Side-chain changes in a minibinder against a Bacillales group-specific protein

The target was a group-specific protein from Bacillales, or possibly one domain of it: MIFLFRFDVTDKGMDFILNEEIAKDMYPDLEEMLRDVVKSLCSMLDYYKVYNKEKTIFSGVIHDNGEAEVTLSKGLGKYIDAYTKNQIIFEHGKLITELCTTIMDRRSAEAKLKGERW

The starting design was a minibinder of 92 residues: MSIEIFNDPNFDKILKEVGIDPEEFKELSEAISKSDNPNEERRKFLLKYLPKKMKIAEHLIDIYKEVGDEEGAKKKEKQLKALKELYELLKQ

Folding the sequences together gives this model.
């Protein structure tokens, strides 16, 4: 299982954590898009004052079978309506996951072209 | 005319062609349907979302071509074409 991203909530706000290997190889125009998505999500969640005891409220991973999974905490539903919750999954979660997997696919392609194996 | 696509019985097929899971979009659509103008909200969402998917598809096409995965590139090119067509329809 490969970690992609997570949003952690503390008593001081939110922290967006991206896999470091993905972050260092991001295409500049995709990196800009990711920043905009993260900003939008942070503003939305701050508006709803999501301050709870759950550390991770939103995350994405890739399983060993290659399938990506996006997870929302159950506690998030206390602070946002169903429409906003589905926008978070669709607009932010799916998009961030696609950005991450695109960079992973590029790494695999570059390694193959150089004859590198890992 | 552009809003009528949401009532088209083939809309799920169109979603699949652009790389959107119809079941996941159905959950969003049901939440939107509670608004005063649900089809306009669906249009606004897709007009914001589709350009982002197009940019990602362009990168994936380049990646598939670099590695010689012609079937992968062809599939993504078809998806990008469908994305552009849907986007232009929704703009009008």
């Amino acid at each position: 299982m490969i970690f992609l991203f997570r949003f952690d909530v503390t008593d001081k706000g939110m922290d967006f954590i991206l896999n470091e290997e993905i972050a260092k190889d991001m295409y500049p125009d995709l990196e800009e898009m990711l920043r905009d998505v993260v900003k939008s999500l942070c503003s939305m969640l701050d508006y709803y004052k999501v301050y709870n005891k759950e550390k991770t409220i939103f995350s994405g991973v890739i399983h060993d079978n290659g399938e990506a999974e996006v997870t929302l905490s159950k506690g998030l539903g206390k602070y946002i309506d169903a429409y906003t919750k589905n926008q978070i999954i669709f607009e932010h979660g799916k998009l961030i996951t696609e950005l991450c997997t695109t960079i992973m696919d590029r790494r695999s392609a570059e390694a193959k072209l150089k004859g590198e194996r890992w | 005319m552009s809003i009528e696509i949401f009532n088209d019985p083939n809309f799920d097929k169109i979603l699949k062609e652009v790389g959107i899971d119809p079941e996941e979009f159905k959950e969003l659509s049901e939440a939107i349907s509670k608004s005063d103008n649900p089809n306009e909200e669906r249009r606004k969402f897709l007009l914001k979302y589709l350009p982002k998917k197009m940019k990602i598809a362009e990168h994936l096409i380049d990646i598939y071509k670099e590695v010689g995965d012609e079937e992968g590139a062809k599939k993504k090119e078809k998806q990008l074409k469908a994305l552009k067509e849907l986007y232009e329809l929704l703009k009008q």

The site was mostly helical. Binder helix 3 lay across target A82, Y83, N86 and F90, while helix 4 ran from target F90 and E91, over a hydrophobic patch of L30, M33, L95 and L99, and on to T102, D105, R106 and A109. A computer model judged how each change affected binding, so structures and outcomes alike were computed, not measured. Each mutant was compared with its parent, the best design up to that point.

E24V, in binder helix 3, ranked worse than the starting design. The glutamate had rested against target F90 and formed a salt bridge with target K94. Valine is uncharged and its branched side chain suits helices poorly, but the mutant could not be placed reliably on the target, so the cause stayed uncertain.

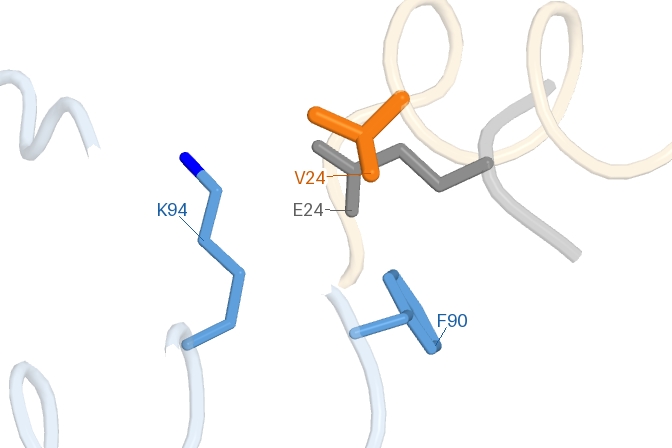
E24V beside target F90 and K94, with the old side chain in gray, the new one in orange and target residues in blue. Here and below, any dashes link polar atoms that lie close in one sampled model; the text follows the consensus of the predictions, so the two can differ.

With K48E, in helix 4, the modelled interface deteriorated. The lysine had formed a salt bridge with target E91. No dependable binding geometry emerged for the mutant, but replacing an attractive pair with neighbouring negative charges was a likely reason for the loss.

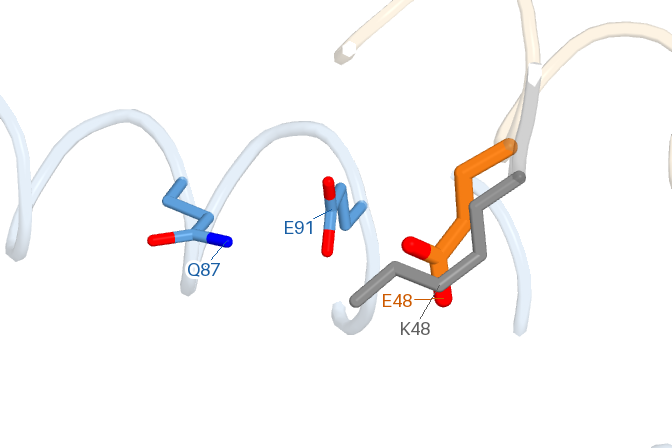
K48E with target Q87 and E91.

The double mutant F25V/I56V ranked far worse. Binder F25, in helix 3, had leaned on target F90, and binder I56, in helix 4, on target L95 and L99. Both changes shrank hydrophobic side chains and may have left gaps, although the mutant's placement was uncertain and the loss could not be divided between them.

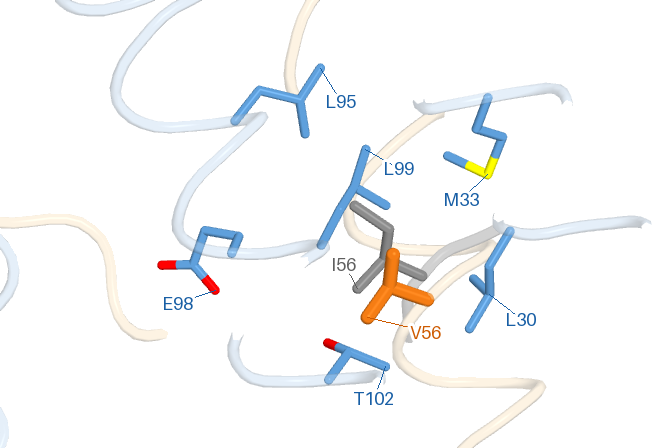
I56V among target L30, M33, L95, E98, L99 and T102.

F25I, made alone, ranked worse and gave no trustworthy model of the complex. Isoleucine kept the position hydrophobic but gave up the ring that had met target F90. This suggested that the size or flat shape of phenylalanine mattered, beyond its being nonpolar.

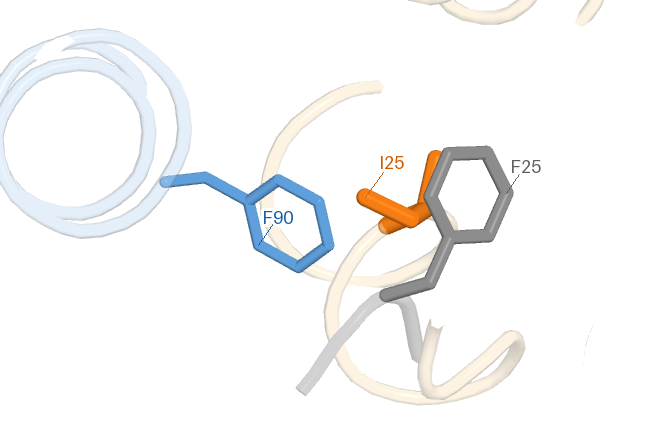
F25I near target F90, with the mutant laid onto the parent's pose.

The modelled interface also deteriorated with V67Y. The valine, far along helix 4, had touched target A109 at the edge of the site. A tyrosine ring may have been too bulky there, though its own contacts could not be established.

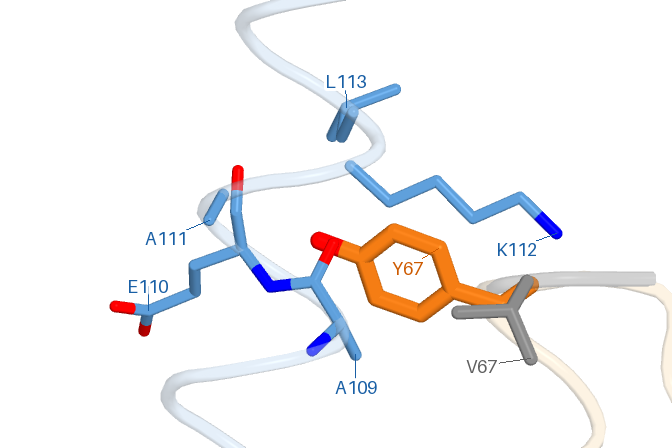
V67Y with target A109, E110, A111, K112 and L113.

F45D/H59Y, both in helix 4, ranked below the parent. Binder F45 had covered target F90 and E91, while binder H59 had lain against target Y27 and L30 and hydrogen-bonded to D29. Aspartate would bring negative charge toward target E91, and tyrosine might not fit the histidine's space. Without a reliable structure or separate mutants, neither could be singled out, and the starting design remained the parent.

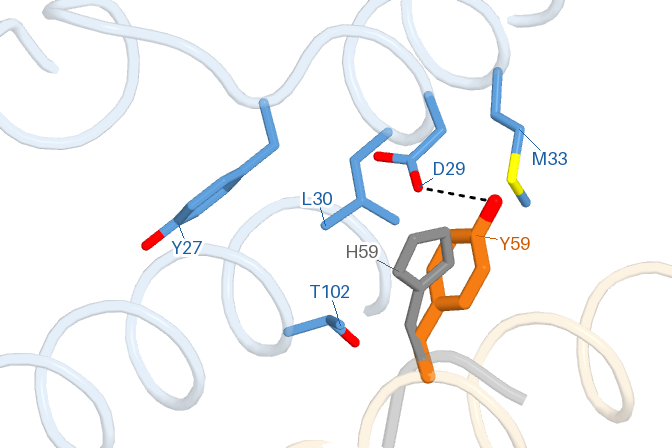
H59Y among target Y27, D29, L30, M33 and T102.

L60R improved the modelled interface and was carried forward. The leucine, in helix 4, had simply rested on target T102. Arginine kept that contact, hydrogen-bonded to target T101 and T102, and formed a salt bridge with target D105, so its long chain and charged tip appeared to suit this polar patch better. Elsewhere, binder E66 paired with target R106 while coming close to the like-charged E110, and binder A31, K55 and H59 each lost some packing.

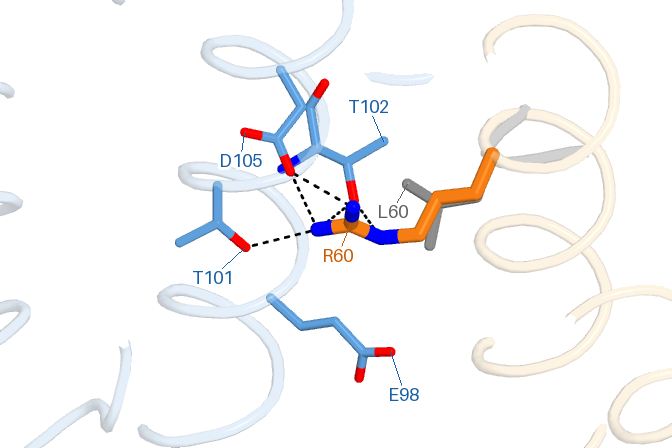
L60R with target E98, T101, T102 and D105.

E30K left the ranking about where it was and was not kept. Neither glutamate nor lysine at this helix 3 position made lasting contact with the target, which probably explained why reversing the charge mattered so little.

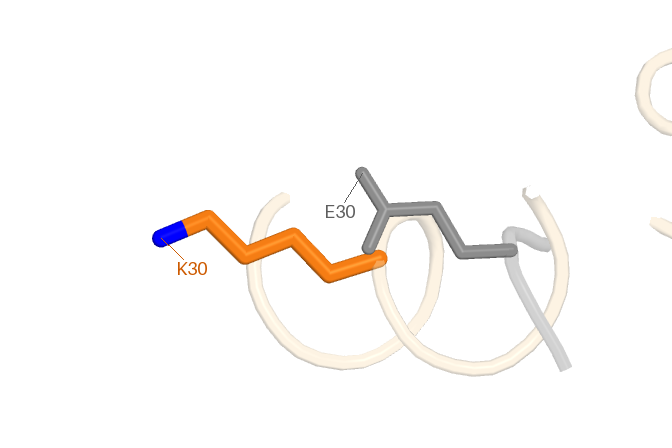
E30K, with no target residue near enough to be drawn.

L28S/Y49W ranked better and became the parent. Binder L28, in helix 3, had touched target N86 and F90, whereas serine gave up F90 and added a hydrogen bond to N86. In helix 4, tryptophan lay against target F90 as the tyrosine had, perhaps covering it better with a larger ring system. Binder A31 and H59 also regained contact with target Y83 and Y27, respectively. The gain could be assigned only to the pair.

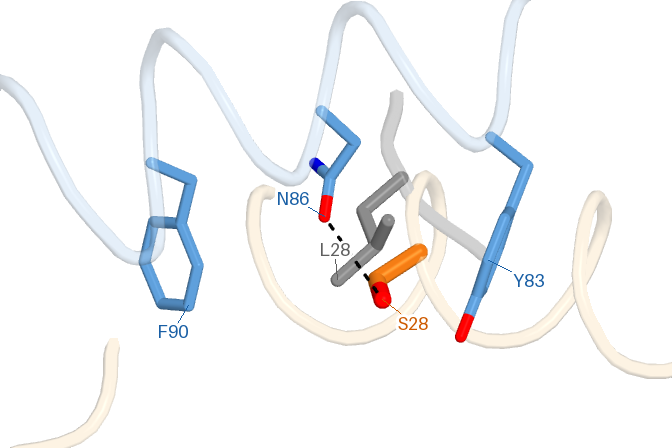
L28S beside target Y83, N86 and F90.

K52M made no appreciable difference, and the lysine stayed. Its side chain already reached from helix 4 to target M33 and L95, and methionine kept those contacts while adding target V37. The hydrocarbon part of lysine apparently served this hydrophobic patch about as well.

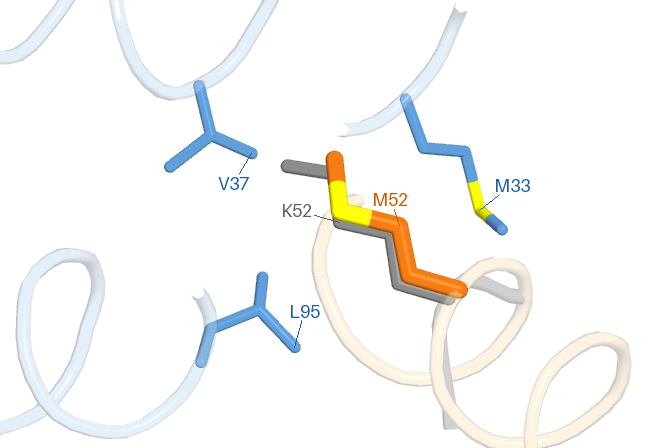
K52M with target M33, V37 and L95.

With H59D the modelled interface deteriorated sharply. In the parent, the histidine fitted against target Y27, D29 and L30 and hydrogen-bonded to target D29 and R106. Aspartate lost that packing and put a negative charge beside target D29. It did form a salt bridge with target R106, but binder E66 lost its own bridge to that residue. Repulsion and lost packing probably outweighed the new pairing.

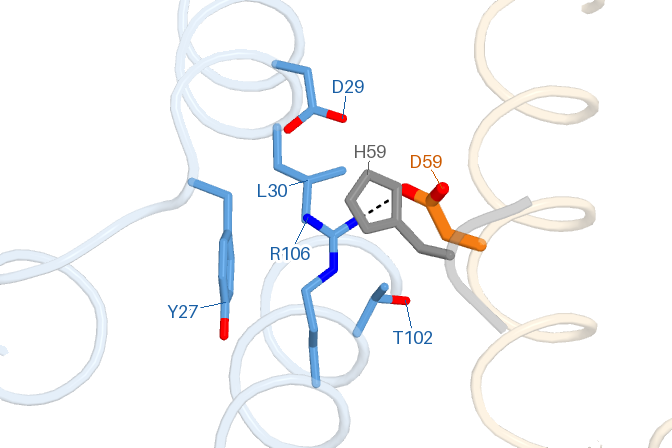
H59D among target Y27, D29, L30, T102 and R106.

E66M, in helix 4, ranked better and was retained. The glutamate had bridged to target R106 at the price of sitting near target E110. Methionine instead settled against target A109 and E110, suggesting that added packing and relief from repulsion were worth more than the salt bridge. Farther away, binder E41 gained a hydrogen bond to target Y83, and binder K52 reached target V37.

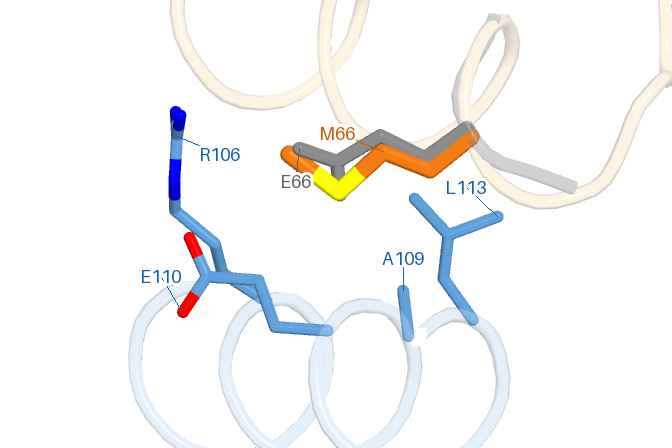
E66M with target R106, A109, E110 and L113.

E24D/A31R, both in helix 3, ranked level with the parent and was set aside. Aspartate kept the contact with target F90 and added a salt bridge to target K94 and a backbone hydrogen bond to target N86. Arginine lay against target Y83, where alanine had touched A82. Other contacts appeared, including a bridge from binder K52 to target D36, but binder I32 and E41 lost hold of target Y83. Gains and losses may have cancelled.

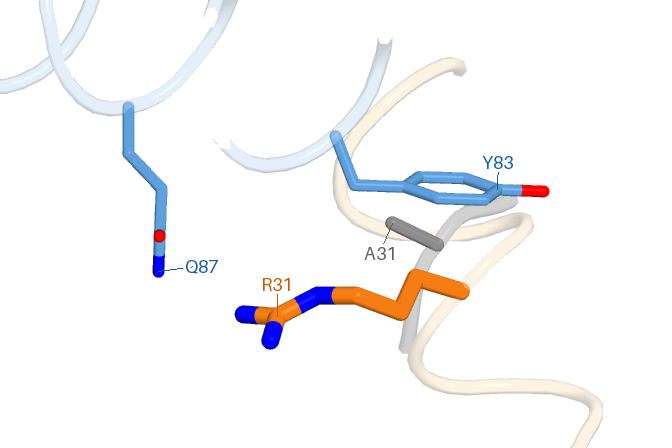
A31R near target Y83 and Q87, with the parent binder laid onto the mutant's pose.

The modelled interface improved with S28L/S33E, which became the parent. The restored leucine traded serine's hydrogen bond for packing against target Y83 and N86, while position 33, also in helix 3, made no persistent contact before or after. Binder E24 regained its bridge to target K94, and the links from binder E41 to target Y83 and binder K52 to target V37 disappeared. The contacts pointed to leucine as the likelier contributor, but an indirect effect of S33E could not be excluded.

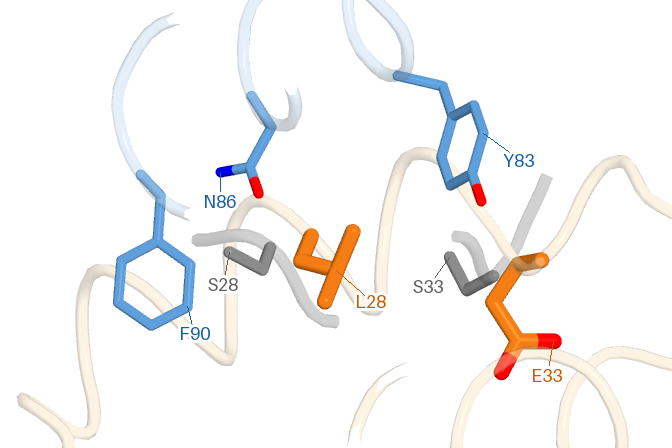
S28L/S33E with target Y83, N86 and F90.

E30K, tried again on this parent, ranked about the same and was not adopted. As before, neither side chain engaged the target steadily, consistent with a position outside the interface.

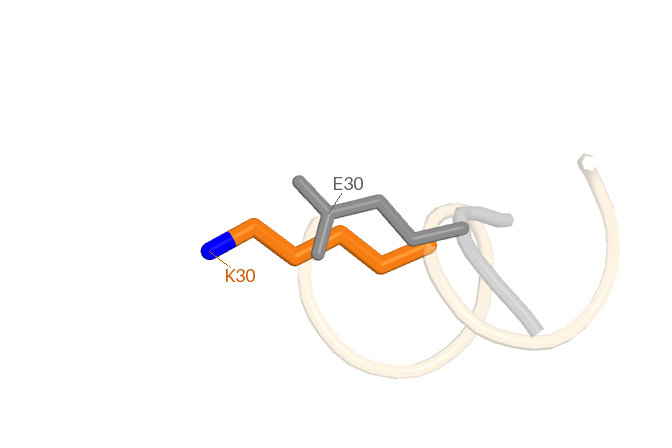
E30K on this parent, with no target residue within drawing range.

E24Q left the modelled interface essentially as good as before, and the glutamate stayed. Glutamine preserved the contact with target F90 but could not form the salt bridge to target K94. That bridge therefore seemed dispensable in this parent, and the earlier loss with valine may have owed more to shape or helix preference than to charge.

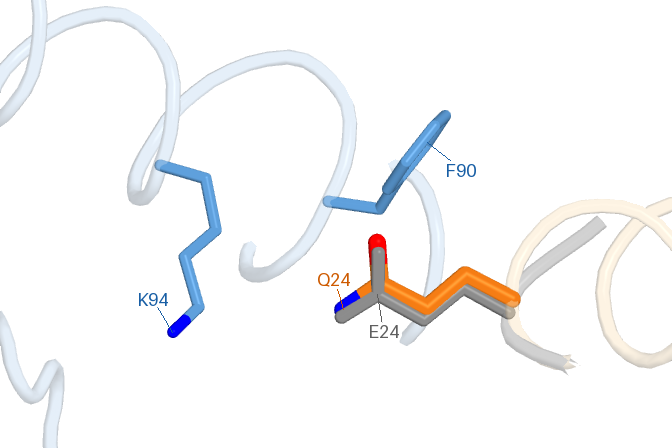
E24Q beside target F90 and K94.

The reversion M66E ranked worse. Methionine's contacts with target A109, E110 and L113 gave way to the former arrangement, with glutamate bridging to target R106 but close to target E110. This supported the inference that an uncharged side chain suited the spot better.

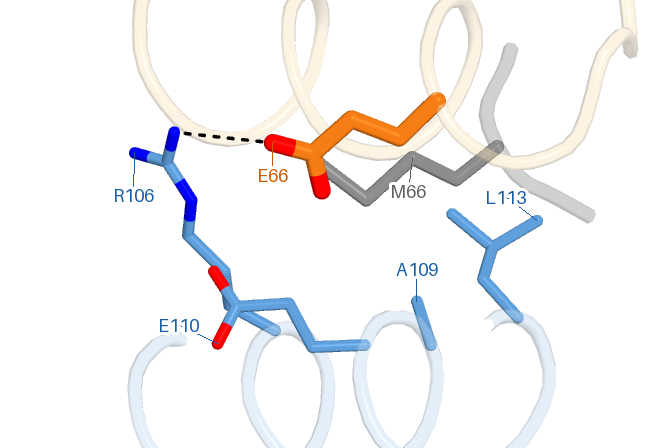
M66E with target R106, A109, E110 and L113.

For E27L the ranking hardly moved, and the change was dropped. Both side chains at this helix 3 position only grazed target N86, so the leucine presumably had little surface to bury.

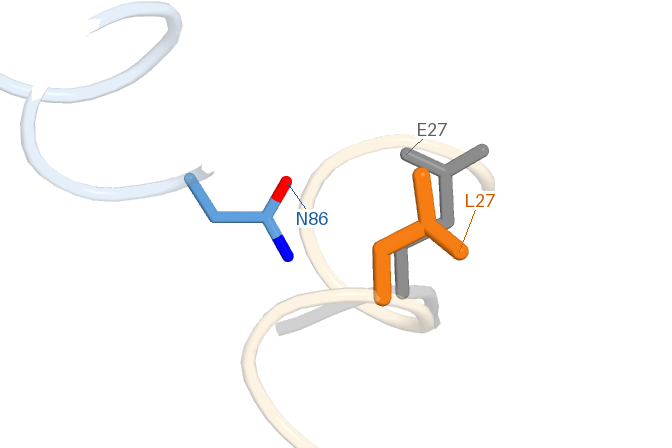
E27L near target N86.

M66F ranked on a par with the parent, which kept its methionine. Phenylalanine met the same target residues, A109, E110 and L113, and also leaned on R106. The position appeared to accept either a flexible or an aromatic hydrophobic side chain, with no clear reward for the extra contact.

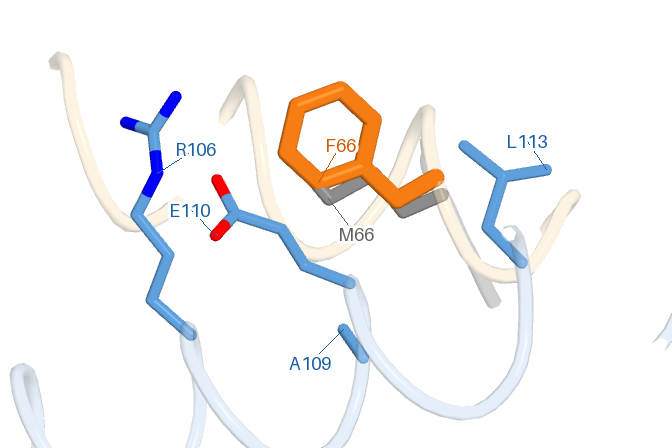
M66F with target R106, A109, E110 and L113.

The best design overall carried S33E/Y49W/L60R/E66M, ranked far better than the start and had a confidently predicted interface: MSIEIFNDPNFDKILKEVGIDPEEFKELSEAIEKSDNPNEERRKFLLKWLPKKMKIAEHRIDIYKMVGDEEGAKKKEKQLKALKELYELLKQ

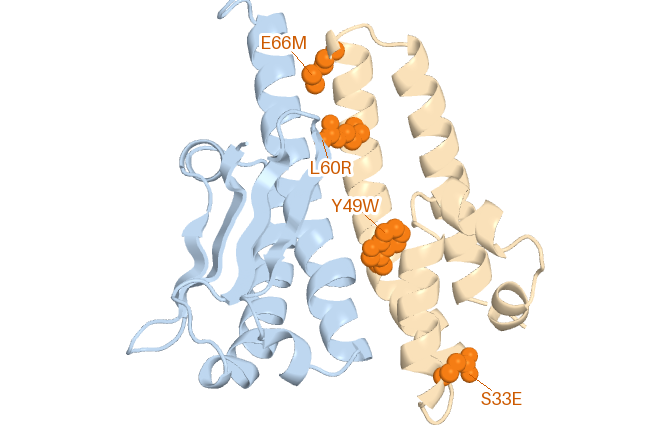
The final complex, with the target in pale blue, the binder in pale orange and side chains that differ from the start as orange spheres.

Taken together, the predictions favored a binder whose helix 4 matched the changing chemistry along the site. The clearest gains came from arginine at 60, facing target T101, T102 and D105, and a sizeable hydrophobic residue at 66, where methionine or phenylalanine covered target A109, E110 and L113. Histidine was preferred at 59, between target D29 and R106, as were lysine at 48, opposite target E91, and the compact valine at 67. The best design also surrounded target F90 with aromatic residues, binder F45 and W49, and kept F25, with L28 against target Y83 and N86 and I56 against target L99. Of these, only position 25 was tested alone.

The predictions disfavored acidic side chains at binder positions 48, 59 and 66, each near an acidic target residue, even where a salt bridge to target R106 was on offer. They also argued against valine at 24, tyrosine at 67 and replacing the ring at 25 with a smaller branched side chain. Binder positions 27, 30 and 52 tolerated the changes tried, as did position 24 with glutamine, but none of these offered a predicted gain in binding.